Mutations in a nanobody against a Rheinheimera acyltransferase

The target was a PEP-CTERM/exosortase system-associated acyltransferase from Rheinheimera.

Target sequence: MSLGFAANNAAVLTEQEQAVDVNKPWHHFLHYFQATQANSAQQKKRVYRLRHKVYCEELQFEPTRVGRLEQDNFDQRSVHIAVNHLASNTIAGTVRIVTSSDNHELLPIEQHFDNEWIDTSFAPQNFDRQHICEISRLAVPAEIRCATSLTPNALSAERSCSKLVAISLYLIAQITCLRAGRVHAYVMIEPALARALRRVGIHFIQIGKPIAFNGIRAPYYLDARTISSTLNADYLQLHTMLEAQLSDTLSNARPQLALCYSASQV

Starting nanobody, numbered sequentially rather than by an antibody scheme: QVQLQESGGGLVQPGGSLRLSCAASGTSSRLNFMGWYRQAPGKERELVASILRGNDIFYAESVEGRFTISRDNVKNTLYLQMNSLKPEDTAMYYCRDLLRNSWGQGTQVTVSS

Here is the predicted structure of the unmutated complex.
Amino acid sequence: MSLGFAANNAAVLTEQEQAVDVNKPWHHFLHYFQATQANSAQQKKRVYRLRHKVYCEELQFEPTRVGRLEQDNFDQRSVHIAVNHLASNTIAGTVRIVTSSDNHELLPIEQHFDNEWIDTSFAPQNFDRQHICEISRLAVPAEIRCATSLTPNALSAERSCSKLVAISLYLIAQITCLRAGRVHAYVMIEPALARALRRVGIHFIQIGKPIAFNGIRAPYYLDARTISSTLNADYLQLHTMLEAQLSDTLSNARPQLALCYSASQV
Amino acid sequence: QVQLQESGGGLVQPGGSLRLSCAASGTSSRLNFMGWYRQAPGKERELVASILRGNDIFYAESVEGRFTISRDNVKNTLYLQMNSLKPEDTAMYYCRDLLRNSWGQGTQVTVSS
Repeated sequence: MSLGFAANNAAVLTEQEQAVDVNKPWHHFLHYFQATQANSAQQKKRVYRLRHKVYCEELQFEPTRVGRLEQDNFDQRSVHIAVNHLASNTIAGTVRIVTSSDNHELLPIEQHFDNEWIDTSFAPQNFDRQHICEISRLAVPAEIRCATSLTPNALSAERSCSKLVAISLYLIAQITCLRAGRVHAYVMIEPALARALRRVGIHFIQIGKPIAFNGIRAPYYLDARTISSTLNADYLQLHTMLEAQLSDTLSNARPQLALCYSASQV
Repeated sequence: QVQLQESGGGLVQPGGSLRLSCAASGTSSRLNFMGWYRQAPGKERELVASILRGNDIFYAESVEGRFTISRDNVKNTLYLQMNSLKPEDTAMYYCRDLLRNSWGQGTQVTVSS
């Protein structure tokens, strides 16, 4: 059962919320990290390798695979996001956005909750399939989650930015969902993580009962259109910066949509 | 597609001042997320000052109070006013567009008696 569990990311978010090592770490973020879509087969392979490291090796939510690539059947209809660490040319974090185009393409959350919603107002069945999505498979490796550097002499600014990676992945996912017209976003997360995200201004609405699966997880809903009005000021600046970066990337890549893969690599 | 060209570096005595300029050309993008970096010999490149949308400005501790970043979006030019210069400020200074990860060629600043 692979529902995009982010338990260790809650610990990273809690640590970031309690302390910031340097003033205004969002000024440093784009020096150390860059968001991209993983469109090519090779880019996706790097994403699946990181998912294996996190979900199979670190968290043990999924069985170890011989090829050390963690994938499932939802990946074929997902947008894959990577946050790259520029100095090492490695992936510091990833998240996927699962889409639906018709009633036969269920979101992972719909397969798990067969009409057992607490709040039917936000159930996926209430919305057009083209307007829903699920954010899952958020993966940040332990060296980023624990603010340990990939280099021995990392600056305090880099350590502060490493603590922003998980939050940035949620923000990038929200921006991506909104631009795709998929304004109704779902997650399956621990209630503790939902509370931590609420404190930074990301307001998930619980829509189903918690279930026991590698801890306790519950289904949540987010109207992607609301995030800029609820984010704390510091995270709003990070969101604005990430949104501008993604707008610039899409503008440069758009002339041949069937070739978005090639434009993404340049 | 933005192209960045720095100018205004040179040799100056300790305590002196210089004003660096970075002309942006290419696309019609605004200078909303820009920074100045420096690299001394044998050291890694470091952020000196940056200016984001809404005039959100950051200064490295080593330059705060002495350096001032500003921009002119009509001229598409980023500035760094450097006052009370010290020998430790000797470095190659680079302008950067943070969104496009674009760098200028650099301009040398040398502070020596």

All structures and effects on binding described here were computed, not measured.

1. The first variant carried I57S in the binder's CDR2, where I57 had formed a hydrogen bond to target K24 through its backbone. The variant's predicted affinity for the target was far lower than that of the starting design, which remained the incumbent. The model could not place the mutant with confidence, so S57 had no contacts to interpret. Serine can make the same backbone bond, which suggests that the β-branched, hydrophobic isoleucine side chain mattered indirectly, perhaps by holding this part of CDR2 in shape.

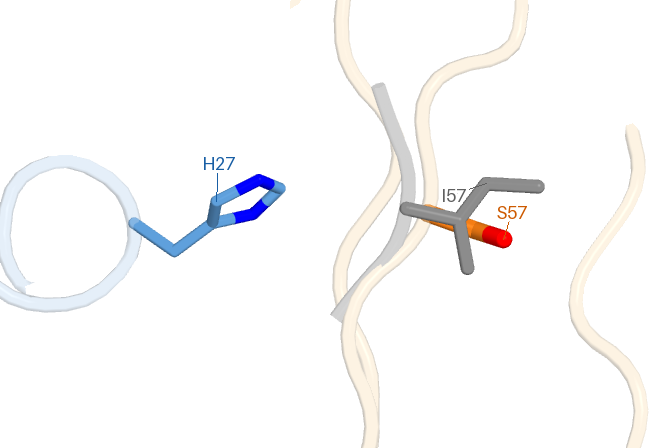
I57S laid onto the incumbent's pose, with the old side chain in gray, the new one in orange and target H27 in blue. Only one of the repeated predictions is pictured each time, with dashes for its possible hydrogen bonds; only those that persist from model to model count as bonds in the text.

2. I57P replaced the same isoleucine, the backbone partner of target K24, with proline. Relative to the incumbent, the mutation greatly weakened the modelled association, and it was discarded. No reliable pose emerged. Proline restricts the backbone and lacks an amide hydrogen, but serine had failed without either liability, so the simplest inference was that both variants suffered from losing the isoleucine side chain.

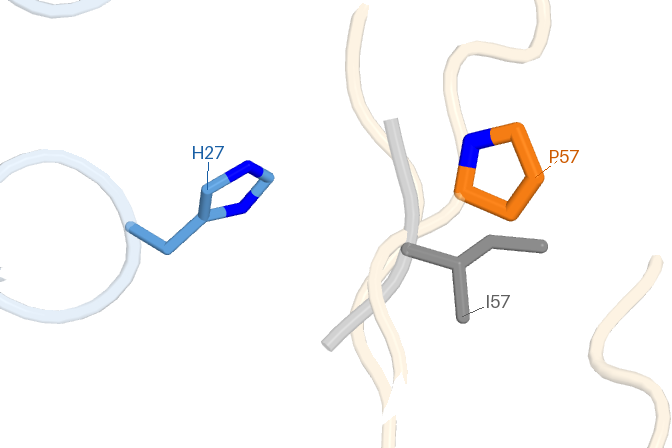
I57P, shown with target H27.

3. G54S added a small polar side chain at a CDR2 position that had made no steady contact with the target. With G54S, the complex was predicted to be much more tightly bound, and this variant became the incumbent. S54 formed a hydrogen bond to Q237, on a target helix, while binder R53 gave up its backbone bond to Q237 and its packing against T240. Binder D56 shifted its packing from target H27 to K24 and Q237, and binder L47 gained contact with H27. Serine probably helped both by supplying a partner for the glutamine amide and by settling a flexible loop into a better arrangement.

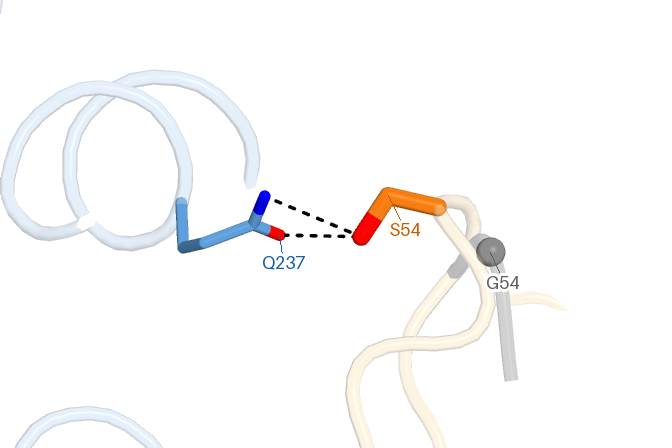
G54S, shown with target Q237.

4. S50E put glutamate in place of a CDR2 serine that had been hydrogen-bonded to target H27. Compared with the incumbent, the variant had a far lower computed affinity, and S50 was retained. Its placement on the target was too uncertain to assign contacts. Glutamate can pair with histidine, but H27 was already flanked by binder L47, L52, D56 and F58, and a longer, charged side chain may have found neither room nor enough water there.

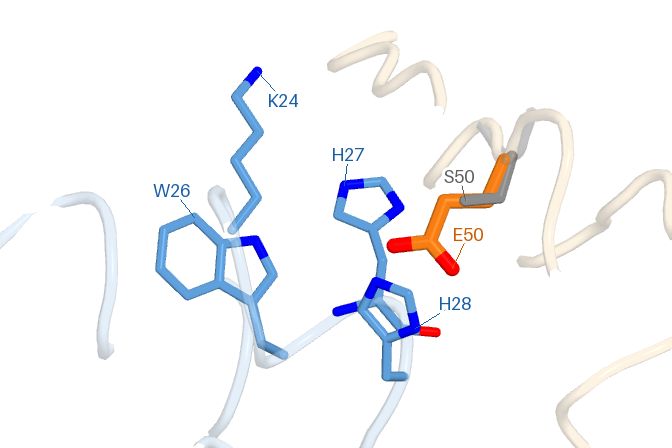
S50E laid onto the incumbent's pose, with target K24, W26, H27 and H28.

5. D56K reversed the charge of a CDR2 aspartate that had formed a salt bridge with target K24, made hydrogen bonds to W26 and H27, and rested against K24 and Q237. The mutation sharply weakened the predicted association relative to the incumbent and was not kept. The model found no convincing binding mode. Lysine would have faced another positive charge at K24 and could not have accepted hydrogen bonds as the carboxylate did, so the polar network probably came apart.

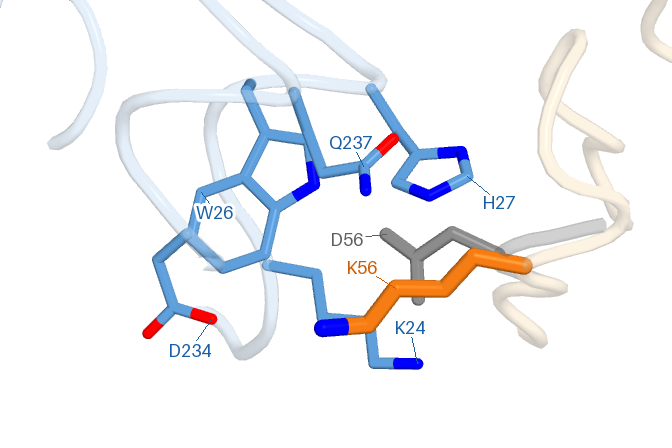
D56K laid onto the incumbent's pose, with target K24, W26, H27, D234 and Q237.

6. L52I exchanged a CDR2 leucine, which lay against target H27 and M241, for its isomer. With this mutation, the modelled complex seemed far more loosely bound, and the incumbent stood. There was no dependable pose to inspect. Because size and hydrophobicity were nearly unchanged, shape was the likely cause: moving the branch next to the backbone may have crowded the loop or spoiled the fit against the histidine ring and the methionine.

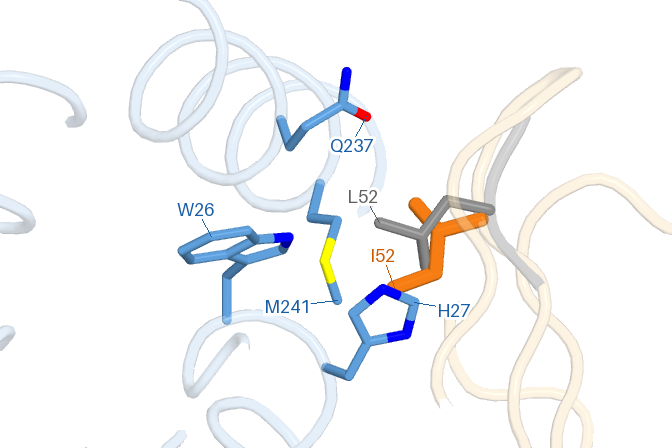
L52I laid onto the incumbent's pose, with target W26, H27, Q237 and M241.

7. D56N substituted a neutral amide for the carboxylate that had paired with target K24 and bonded to W26 and H27. The variant's expected affinity was much lower than the incumbent's, so aspartate stayed. No trustworthy contacts could be assigned to N56. Asparagine keeps roughly the shape of aspartate but loses the charge and exchanges an acceptor for a donor. The result suggested that the site needed the carboxylate itself, and that the failure of lysine had involved more than bulk or repulsion.

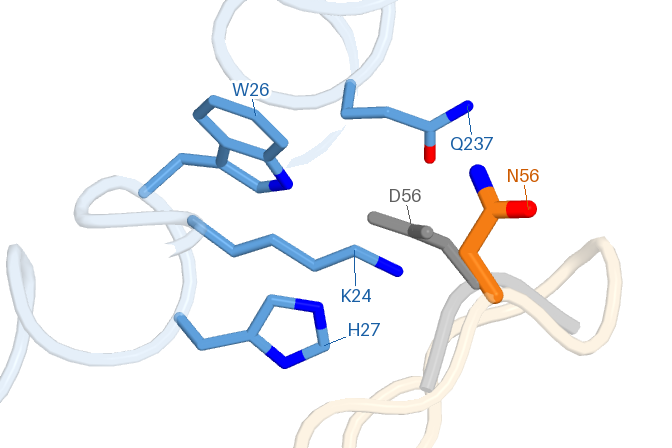
D56N laid onto the incumbent's pose, with target K24, W26, H27 and Q237.

8. L52N introduced a polar residue where leucine had packed against target H27 and M241. Relative to the incumbent, it was predicted to weaken the association severely, and it was set aside. The binder's position was again unresolved. Asparagine branches at the same carbon as leucine but offers a methionine little nonpolar surface. Taken with L52I, this implied that the position depended on shape and hydrophobicity together.

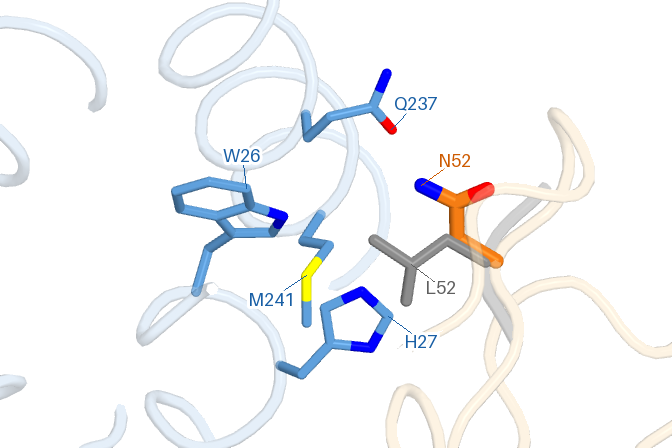
L52N laid onto the incumbent's pose, with target W26, H27, Q237 and M241.

9. L52R replaced that leucine, the neighbor of target H27 and M241, with a long, positively charged side chain. The computed complex appeared much more loosely bound than the incumbent's, and L52 was kept. The binder adopted a different pose, in which R52 made a hydrogen bond to the backbone of target H27. Arginine presumably could not fit the space that leucine had filled, and the new bond did not make up for the lost packing.

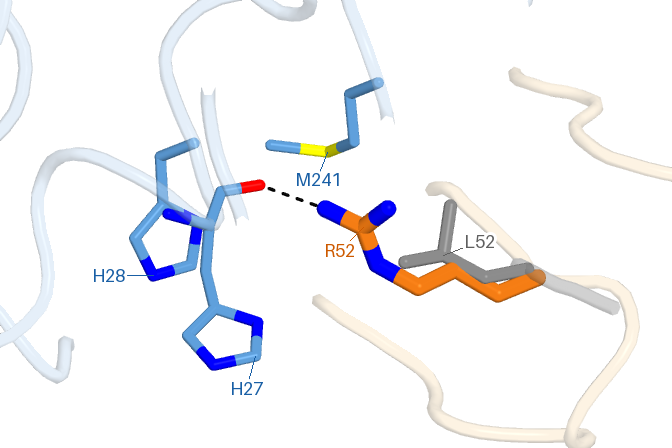
L52R, with the incumbent laid onto the variant's pose and target H27, H28 and M241 drawn.

10. D56S placed a short hydroxyl side chain where aspartate had engaged target K24, W26, H27 and Q237. The predicted affinity of this variant fell far below that of the incumbent, which was unchanged. The model did not settle on a credible pose. Serine was unlikely to clash, but it could not form a salt bridge. Long, similarly sized and small replacements had now all failed, and the missing carboxylate was their most plausible common defect.

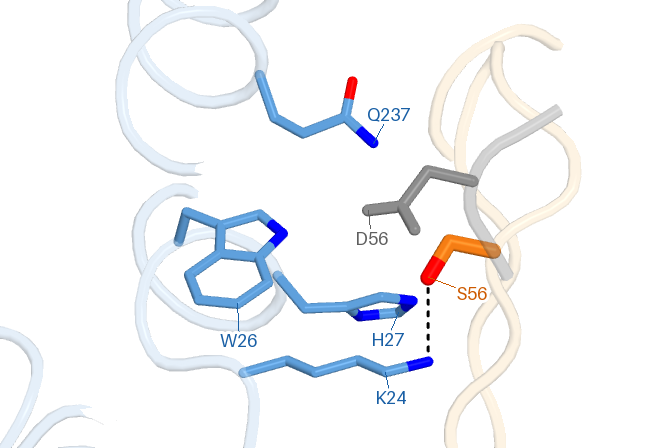
D56S, shown with target K24, W26, H27 and Q237.

11. L99K altered a CDR3 leucine that had leaned on A244 and Q245 of a target helix. Relative to the incumbent, the mutation greatly weakened the computed association and was dropped. No pose was secure enough to show what K99 touched. Target D248 lay nearby, but it already had a partner in binder R100. Lysine may therefore have sacrificed nonpolar packing over the alanine without gaining a useful ion pair.

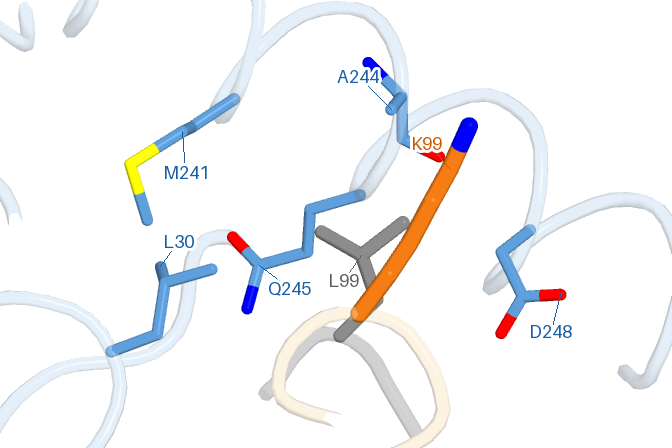
L99K laid onto the incumbent's pose, with target L30, M241, A244, Q245 and D248.

12. F58Y added a hydroxyl to a CDR2 aromatic ring that had packed against target H27 and H28. With F58Y, the complex was predicted to be more tightly bound, and G54S+F58Y became the incumbent. Y58 preserved both histidine contacts, formed a hydrogen bond to H28 and reached N23 in a target loop. The gain probably came from adding a polar interaction at the edge of the ring while leaving its existing packing intact.

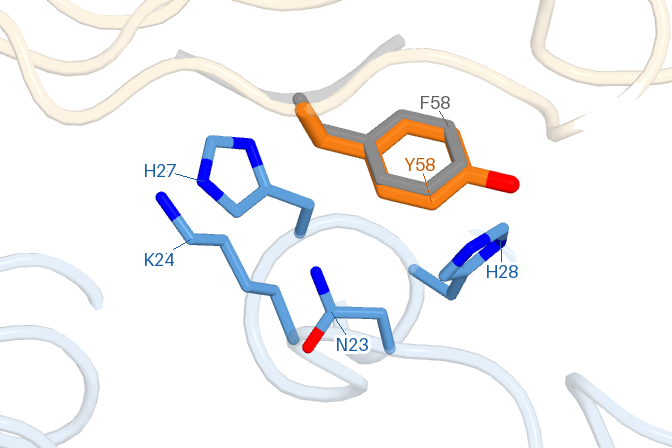
F58Y, shown with target N23, K24, H27 and H28.

13. L52I was made again, this time on G54S+F58Y, where the leucine still touched target H27 and M241. The variant's modelled affinity was far lower than the incumbent's, and the mutation was rejected. As before, the binder could not be positioned reliably. Tyrosine at position 58 had apparently done nothing to relax the preference for leucine's shape, although both residues contacted the same target histidine.

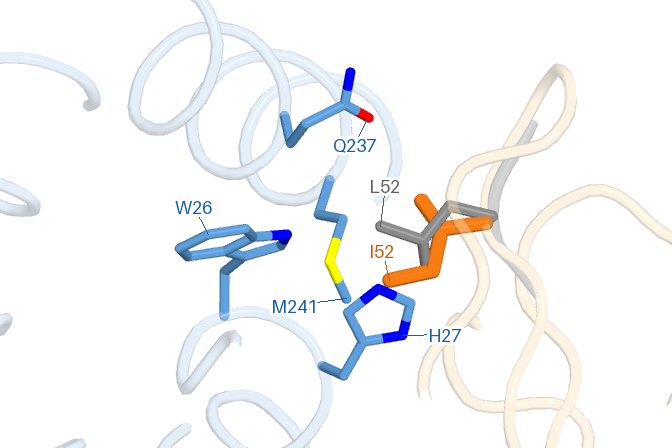
L52I laid onto the pose of G54S+F58Y, with target W26, H27, Q237 and M241.

14. N101H changed a CDR3 asparagine that had no persistent contact with the target. Relative to the incumbent, it strengthened the predicted association and was carried forward. H101 only grazed target L30, Q34 and L86. Elsewhere, binder L98 gained packing against target M241, while binder L99 lost its contact with Q245. The histidine's own contacts did not clearly explain the gain, which may have reflected a small repositioning of CDR3.

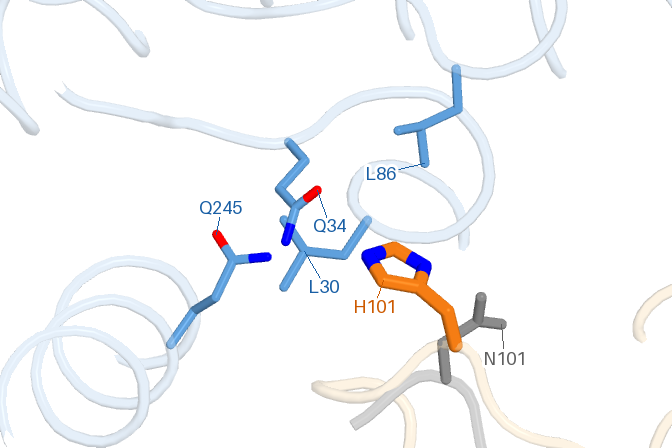
N101H, shown with target L30, Q34, L86 and Q245.

The best design overall was G54S+F58Y+N101H, which had a confidently modelled interface and was predicted to bind far better than the starting nanobody.

Final sequence: QVQLQESGGGLVQPGGSLRLSCAASGTSSRLNFMGWYRQAPGKERELVASILRSNDIYYAESVEGRFTISRDNVKNTLYLQMNSLKPEDTAMYYCRDLLRHSWGQGTQVTVSS

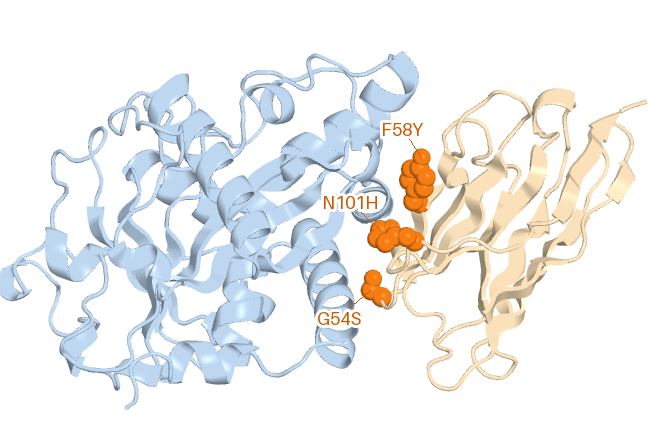
The whole final complex, with the target in pale blue, the binder in pale orange and the side chains of G54S+F58Y+N101H as orange spheres.

The predictions favored a binder whose CDR2 fitted closely against target residues N23 to H28 and the helix bearing Q237 and M241. That fit called for aspartate at binder position 56 to engage target K24, W26 and H27, leucine at 52 against target H27 and M241, a small hydrogen-bonding serine at 50, and isoleucine at 57, probably for loop support. It improved with hydroxyl groups within reach of polar partners: serine at 54 for target Q237 and tyrosine at 58 for target H28. In CDR3, the predictions preferred leucine to lysine at 99, over target A244, and histidine to asparagine at 101.

Other contacts in the final model were never tested by mutation. Binder F33 covered target T240, M241 and A244, binder L47 and L98 added nonpolar packing, binder Y37, R96 and W103 gathered around target H31, and binder R100 paired with target D248. The changes to avoid were removing the carboxylate at 56, placing long charged side chains at 50, 52 or 99, putting serine or proline at 57, and replacing L52 with even so close a relative as isoleucine.